# Designing a nanobody against a RelE/StbE toxin

The target is a type II toxin-antitoxin system mRNA interferase toxin, RelE/StbE family, from an unclassified Rhizobium.

Target sequence: MKVVWSTTARHDLVHIRAYIARFHPQAARKVGSHIVEAVDSISRHPELGTRTRLVDVRRLVVPGGPYVIYYRLAATSIEVLEVFDGRRAAPRTIGPEDEV

Starting nanobody, numbered sequentially: EVQLVESGGGLVEAGGSLRLSCVASGLTSDTPVLAWFRQVPGQEREFVSHIFLEDGETYYADSVKGRFTISRDNAKNAMYLQMNELKPDDTAVYYCAADTFDFDGNNPDGGYDFWGQGTQVTVSS

Predicted structure:
Amino acid sequence: MKVVWSTTARHDLVHIRAYIARFHPQAARKVGSHIVEAVDSISRHPELGTRTRLVDVRRLVVPGGPYVIYYRLAATSIEVLEVFDGRRAAPRTIGPEDEV
Amino acid sequence: EVQLVESGGGLVEAGGSLRLSCVASGLTSDTPVLAWFRQVPGQEREFVSHIFLEDGETYYADSVKGRFTISRDNAKNAMYLQMNELKPDDTAVYYCAADTFDFDGNNPDGGYDFWGQGTQVTVSS
Repeated sequence: MKVVWSTTARHDLVHIRAYIARFHPQAARKVGSHIVEAVDSISRHPELGTRTRLVDVRRLVVPGGPYVIYYRLAATSIEVLEVFDGRRAAPRTIGPEDEV
Repeated sequence: EVQLVESGGGLVEAGGSLRLSCVASGLTSDTPVLAWFRQVPGQEREFVSHIFLEDGETYYADSVKGRFTISRDNAKNAMYLQMNELKPDDTAVYYCAADTFDFDGNNPDGGYDFWGQGTQVTVSS
């Protein structure tokens, strides 16, 4: 399926990479690639993420890391809504009442 | 091809100021990040500051926060590092670096792949 990165998700990934690069410049590339690879997996298997209370929105915990991806599943595409460190932040696209 | 050129280094007394410049050419990313790192011989490269060229957000290492200011000139694809209240511990080679990660295909894997030649900053006591 086609992947669309929202403005929020683009900002999120760039800031995650920059945060890690403050301490471990070479590691930032690997973490960024790992998140992008998780999104690519969603494009092939759109049901990988756990459903939320919003019917078309799912969440995926990135394997091996603390990062969480929220995405919208459409007929022919997925839209990445946000990416964040689940130990440090909460979703901004959906409220707490919309999480499962 | 991305190219980065630093300038503005030199010798300054403690408490003094310097302004470093980094001019970037060939930036085609929609989300580029420009950064300053510094290195003392025999030590690992240390993060100083970065700026997101898209929205102008900035971050600073704790050791320079409040004394250094990073800024940008989008018309010239340039960034600057204003260094105030310089200390002998700030003595290092300062490098400009670019992360040109791009969601739209030019550099989807990204990373600080592009570095300038470095400019020496020496702070005398």

All structures and outcomes here are computed predictions, and no affinity has been measured.

## CDR3 and the target's helices

Step 1, F103L in CDR3, leaves the score essentially level. Leucine still meets target W5 and R10 but loses phenylalanine's reach to L13 and V14, and binder D30 loses its salt bridge to R10. The full ring appears dispensable, although the parent sequence keeps it.

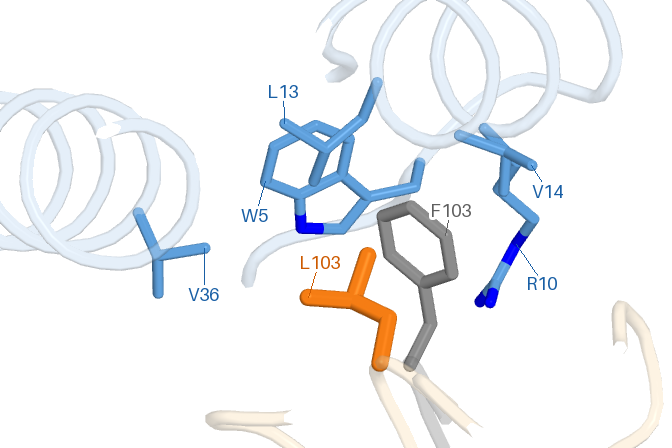
F103L beside target W5, R10, L13, V14 and V36, with the old side chain gray, the new one orange and target residues blue. In every panel, a dashed line is a polar contact in that particular model; some don't hold up in repeat predictions, and the text doesn't count them.

In step 2, G111L in CDR3 raises predicted affinity. Glycine only grazes target R17 and R29, whereas leucine rests against A21, P25, A28 and R29, with a backbone hydrogen bond to R29. Covering this largely nonpolar patch probably outweighs binder F37's lost contact with P25. L111 is carried forward.

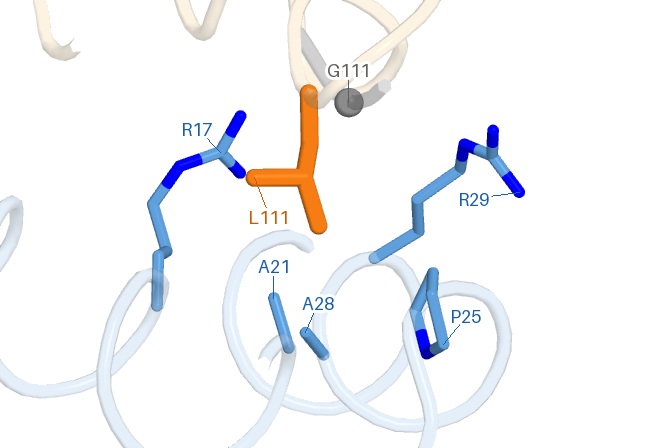
G111L with target R17, A21, P25, A28 and R29.

Step 3, N106L in CDR3, is expected to hurt. Neither residue touches the target consistently, so contacts do not explain the decline. N106 stays.

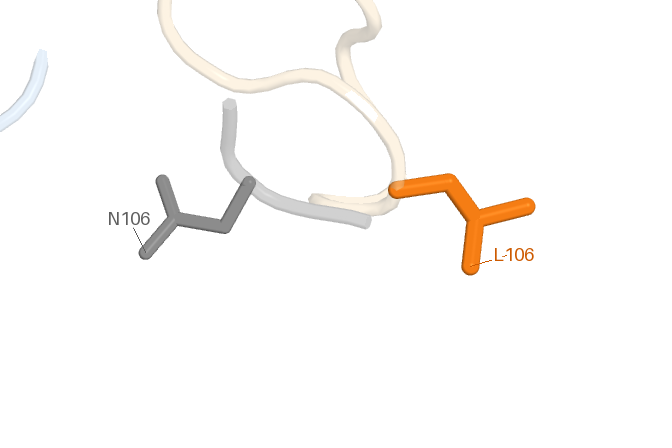
N106L, with the old binder overlaid on the new pose and no target residue close enough to draw.

With Y112M in CDR3, step 4, the modelled interface improves. Methionine merely brushes target A21 and R29, where tyrosine lay against A21. Binder F37 regains target P25 as L111 leaves it, and binder N106 gains a hydrogen bond to target W5. A flexible side chain may let the loop settle more comfortably. M112 joins the parent sequence.

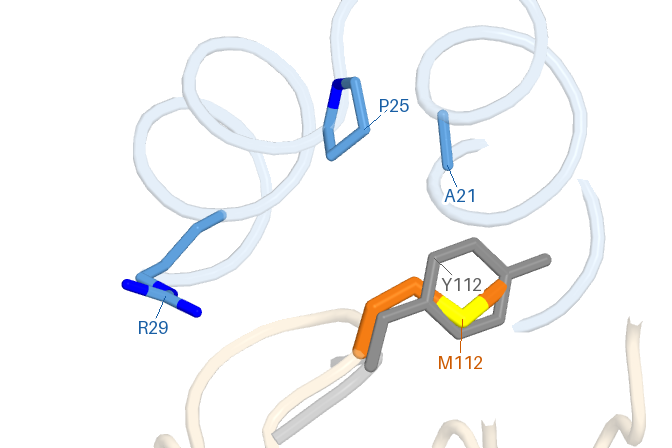
Y112M with target A21, P25 and R29.

## CDR1, CDR2 and their CDR3 partners

Step 5 combines F52Y in CDR2 with D99H in CDR3 and is far inferior by the score. The pose shifts. Of phenylalanine's partners, target V14, H15 and A18, tyrosine retains only A18. Histidine also meets A18, giving up aspartate's salt bridge to target R17. Either substitution could be responsible, and both are discarded.

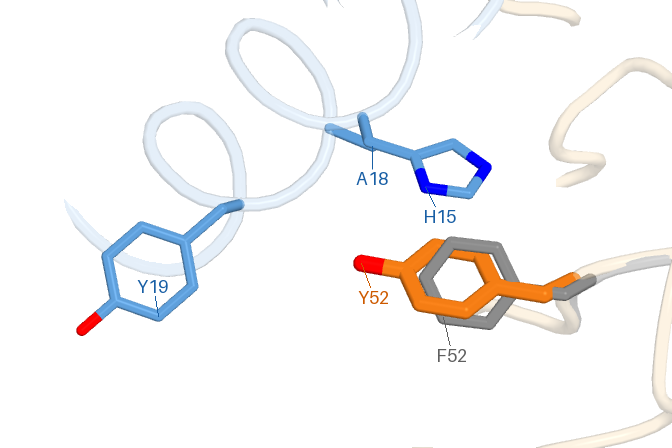
F52Y with target H15, A18 and Y19, the old binder overlaid on the new pose.

D30F in CDR1 and Y59R in CDR2, step 6, make the design much less likely to bind, by the model. No reliable complex emerges. Phenylalanine cannot replace aspartate's salt bridge to target R10, and arginine brings positive charge where tyrosine lay against target R22. Both are plausible liabilities, and neither is kept.

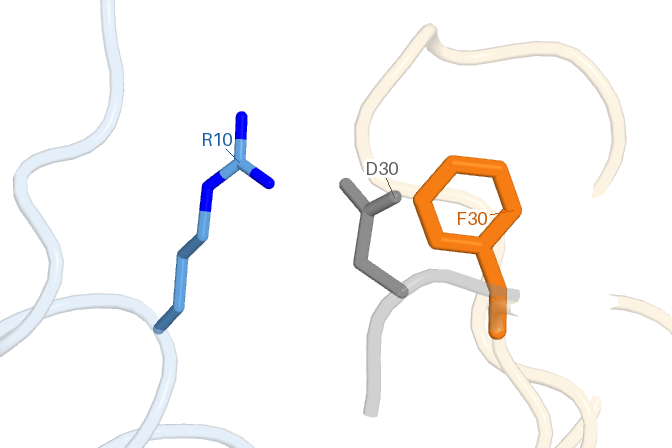
D30F with target R10.

In step 7, F52Q in CDR2 and G110S in CDR3 sharply lower predicted affinity. The binder's placement becomes uncertain. Polar glutamine may suit target V14, H15 and A18 poorly, while serine could restrict the loop at a glycine with no stable target contact. The pair is dropped.

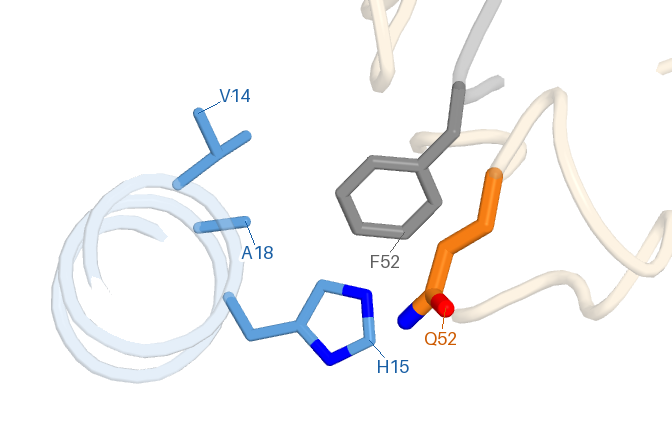
F52Q with target V14, H15 and A18.

Step 8 pairs T31L in CDR1 with N106I in CDR3, and the modelled interface deteriorates greatly. Leucine engages target R10, H11 and V14, where threonine just grazed V14. Isoleucine, however, loses asparagine's contact with target V3 and hydrogen bond to W5. The decline echoes N106L, though T31L may contribute. Neither is retained.

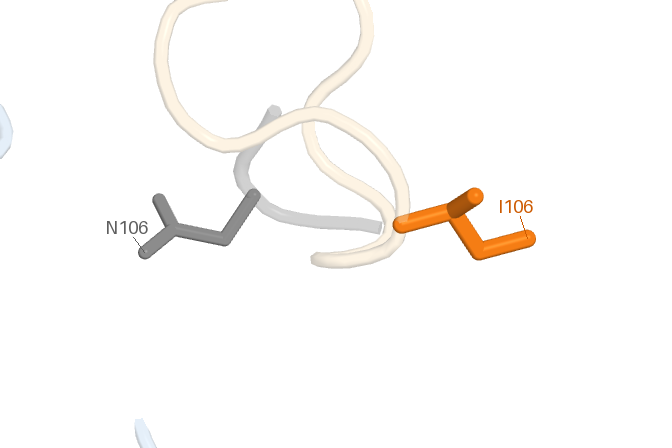
N106I, with the old binder overlaid on the new pose and no target residue near enough to show.

## Charged and hydrophobic contacts

Step 9, D99S in CDR3, is inferior by the score. Serine loses the salt bridge to target R17 and makes no lasting contact in return, which probably accounts for the decline. Binder F101 also trades target V36 for V14, and binder N106 loses its bond to W5. D99 stays.

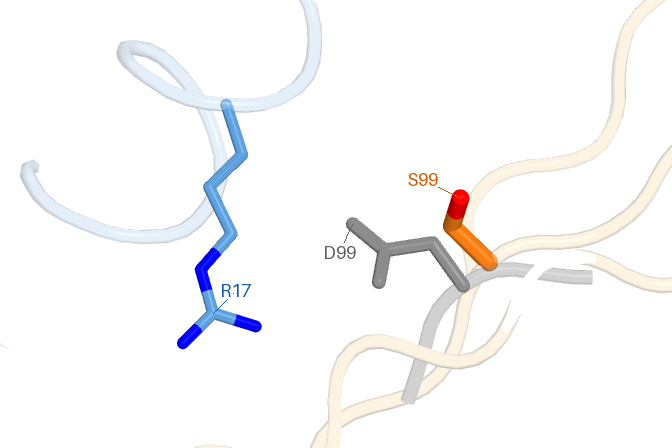
D99S with target R17.

F103H and D104H in CDR3, step 10, are expected to hurt severely. The model cannot place the binder with confidence. A more polar ring replaces the phenylalanine against target W5, R10, L13 and V14, and the aspartate paired with R10 disappears. Their effects cannot be separated, and the parent sequence stands.

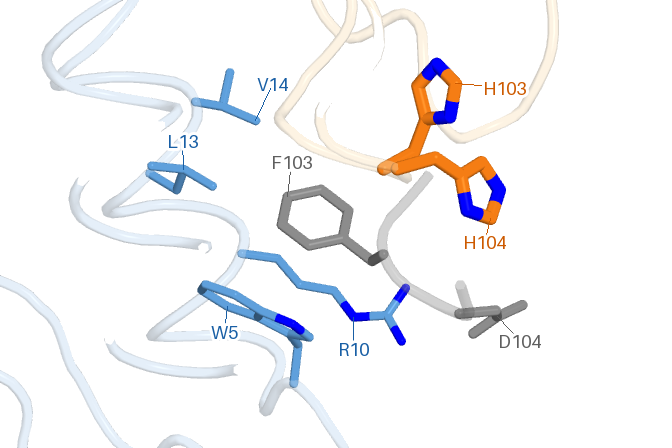
F103H and D104H overlaid on the earlier design's pose, with target W5, R10, L13 and V14.

Predicted affinity is much lower in step 11, with V33I in CDR1 and F101L in CDR3. Isoleucine firms up a marginal contact with target V14. Leucine keeps target L13 but exchanges V36 for R17, and binder N106 loses its bond to W5. These modest changes do not clearly explain so large a decline. Both substitutions are discarded.

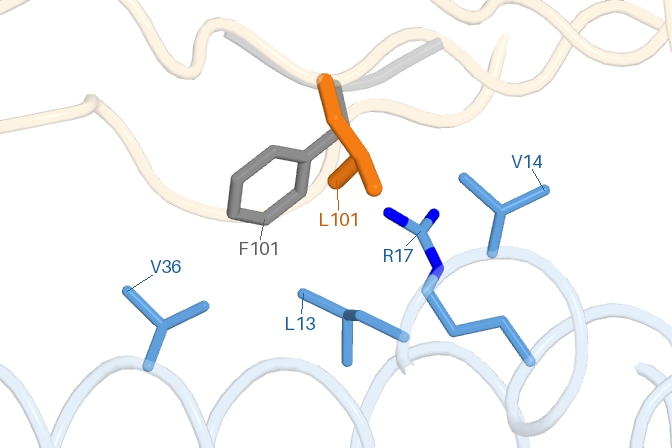
F101L with target L13, V14, R17 and V36.

Step 12, Y59E in CDR2 with D113H in CDR3, makes little difference to the score. Glutamate turns tyrosine's contact with target R22 into a salt bridge, while histidine gives up aspartate's bridge to target R29. Gain and loss may cancel. The parent sequence is unchanged.

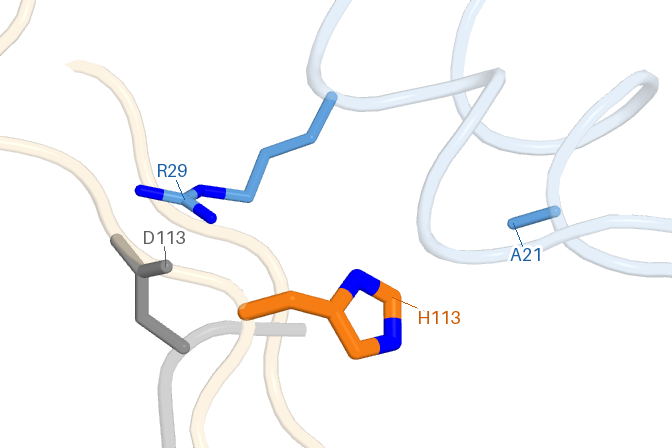
D113H with target A21 and R29.

By the model, step 13's Y59R in CDR2 and G110D in CDR3 leave the design far less likely to bind. As in step 6, Y59R accompanies an unreliable pose, suggesting repulsion from target R22. Yet replacing G110, which has no regular target partner, also accompanied a decline in step 7. Neither substitution is kept.

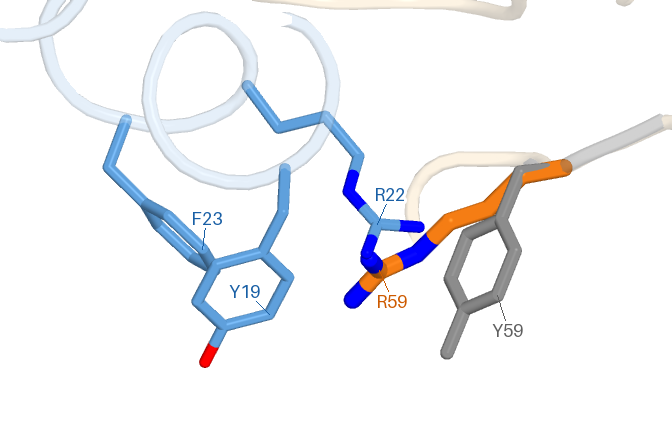
Y59R overlaid on the earlier design's pose, with target Y19, R22 and F23.

In step 14, F101W and F103V in CDR3 lower predicted affinity. Tryptophan adds target R17 and G32 to L13 and V36, while valine keeps W5, R10 and L13 but loses V14. The links from binder D30 to target R10 and binder N106 to target W5 both disappear, perhaps outweighing the larger ring's coverage. Both phenylalanines stay.

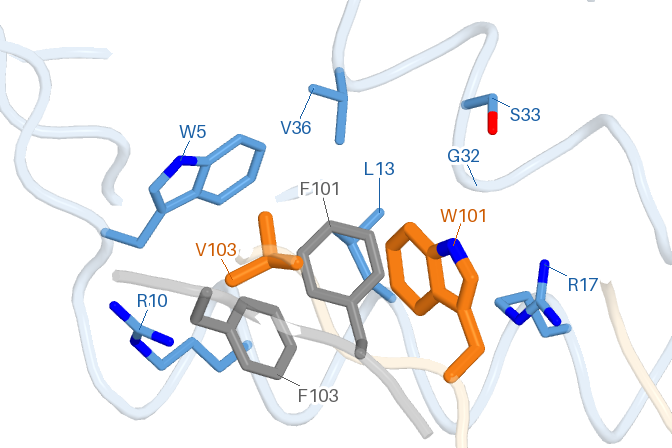
F101W and F103V with target W5, R10, L13, R17, G32, S33 and V36.

## The strand at W5 and the neighbouring helix

Step 15, D99F with P108I in CDR3, is superior by the score. Phenylalanine replaces the salt bridge with packing against target R17 and A21, something serine did not offer. Isoleucine adds target W5 to proline's contact with V36. Binder N106 now meets target V4 and hydrogen-bonds backbone to backbone with W5, although binder D104 loses its bridge to R10. Nonpolar packing and strand pairing probably compensate. Both substitutions are carried forward, with neither credited alone.

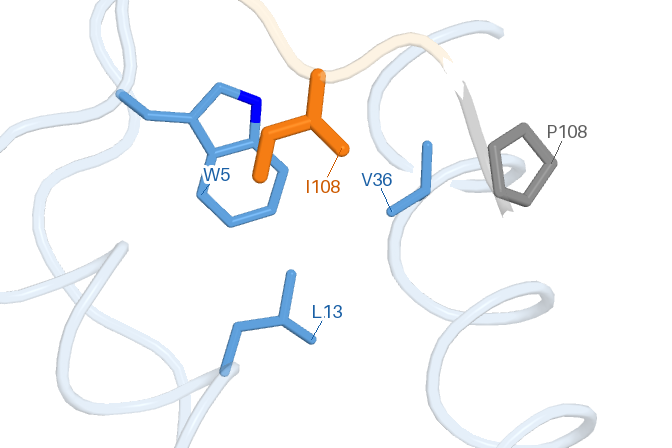
P108I with target W5, L13 and V36, the old binder overlaid on the new pose.

The modelled interface improves in step 16, with F52I in CDR2 and N106G in CDR3. Isoleucine keeps target H15 and A18 but releases V14. Glycine gives up target V4 yet preserves the backbone bond to W5, which needs no side chain. Binder E54 gains target H11, and binder I108 moves from target V36 to L13. Smaller residues may ease the fit, and both enter the parent sequence.

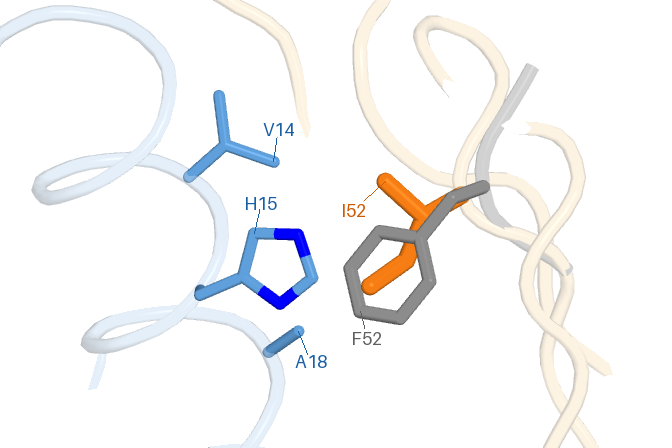
F52I with target V14, H15 and A18.

Step 17, D55N in CDR2 with I108L in CDR3, gives much lower predicted affinity. Asparagine loses aspartate's hydrogen bond to target H15, and leucine keeps target W5 but swaps L13 for V36. Binder P32, E54 and N107 lose their links to target V14, H11 and W5, respectively. Even conservative substitutions can apparently unsettle several loops. Neither is kept.

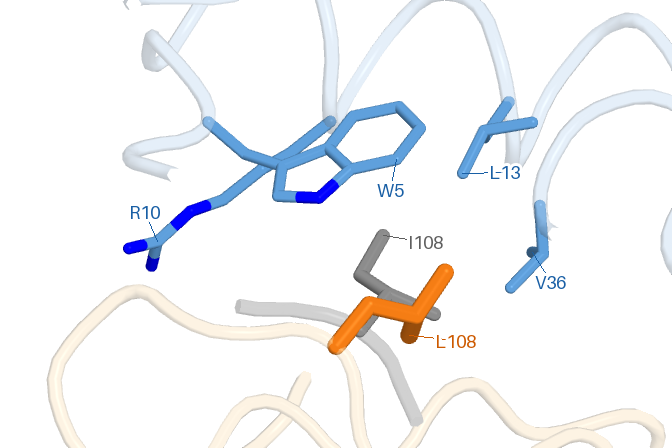
I108L with target W5, R10, L13 and V36.

## What the target wants

The best design comes from step 16 and carries F52I, D99F, N106G, P108I, G111L and Y112M. It is far superior to the start by the score, and its interface is modelled with confidence.

Final sequence: EVQLVESGGGLVEAGGSLRLSCVASGLTSDTPVLAWFRQVPGQEREFVSHIILEDGETYYADSVKGRFTISRDNAKNAMYLQMNELKPDDTAVYYCAAFTFDFDGGNIDGLMDFWGQGTQVTVSS

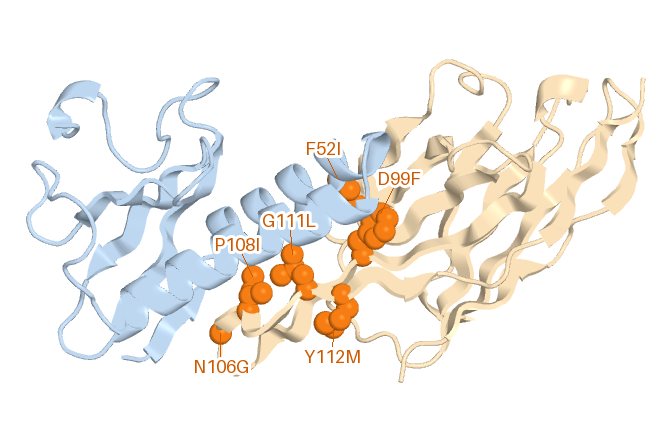
The final complex, with the target pale blue, the binder pale orange and side chains that differ from the start as orange spheres.

The predictions favor hydrophobic binder side chains along the target's helices: I52 at H15 and A18, F99 at A21, F101 at V14, F103 at R10, and L111 at R17 and G32. Framework F37 and W115 cover target P25, while binder F47, H50 and Y59 meet target R22. At the target's strand, they favor a backbone bond from binder G106 to W5, flanked by polar N107 and hydrophobic I108.

Polar anchors complete the modelled interface. Binder D55 bonds to target H15, binder D113 pairs with target R17 and R29, and the backbones of binder T100 and M112 also bond to R17.

The predictions argue against leucine at binder position 106 and against removing the salt bridge at 99 with nothing in its place. Less certainly, because these substitutions come in pairs, they disfavor arginine at 59, polar residues at 52, and replacing F101 or G110. Extra contacts at one position are not enough: the rest of the interface must accommodate them.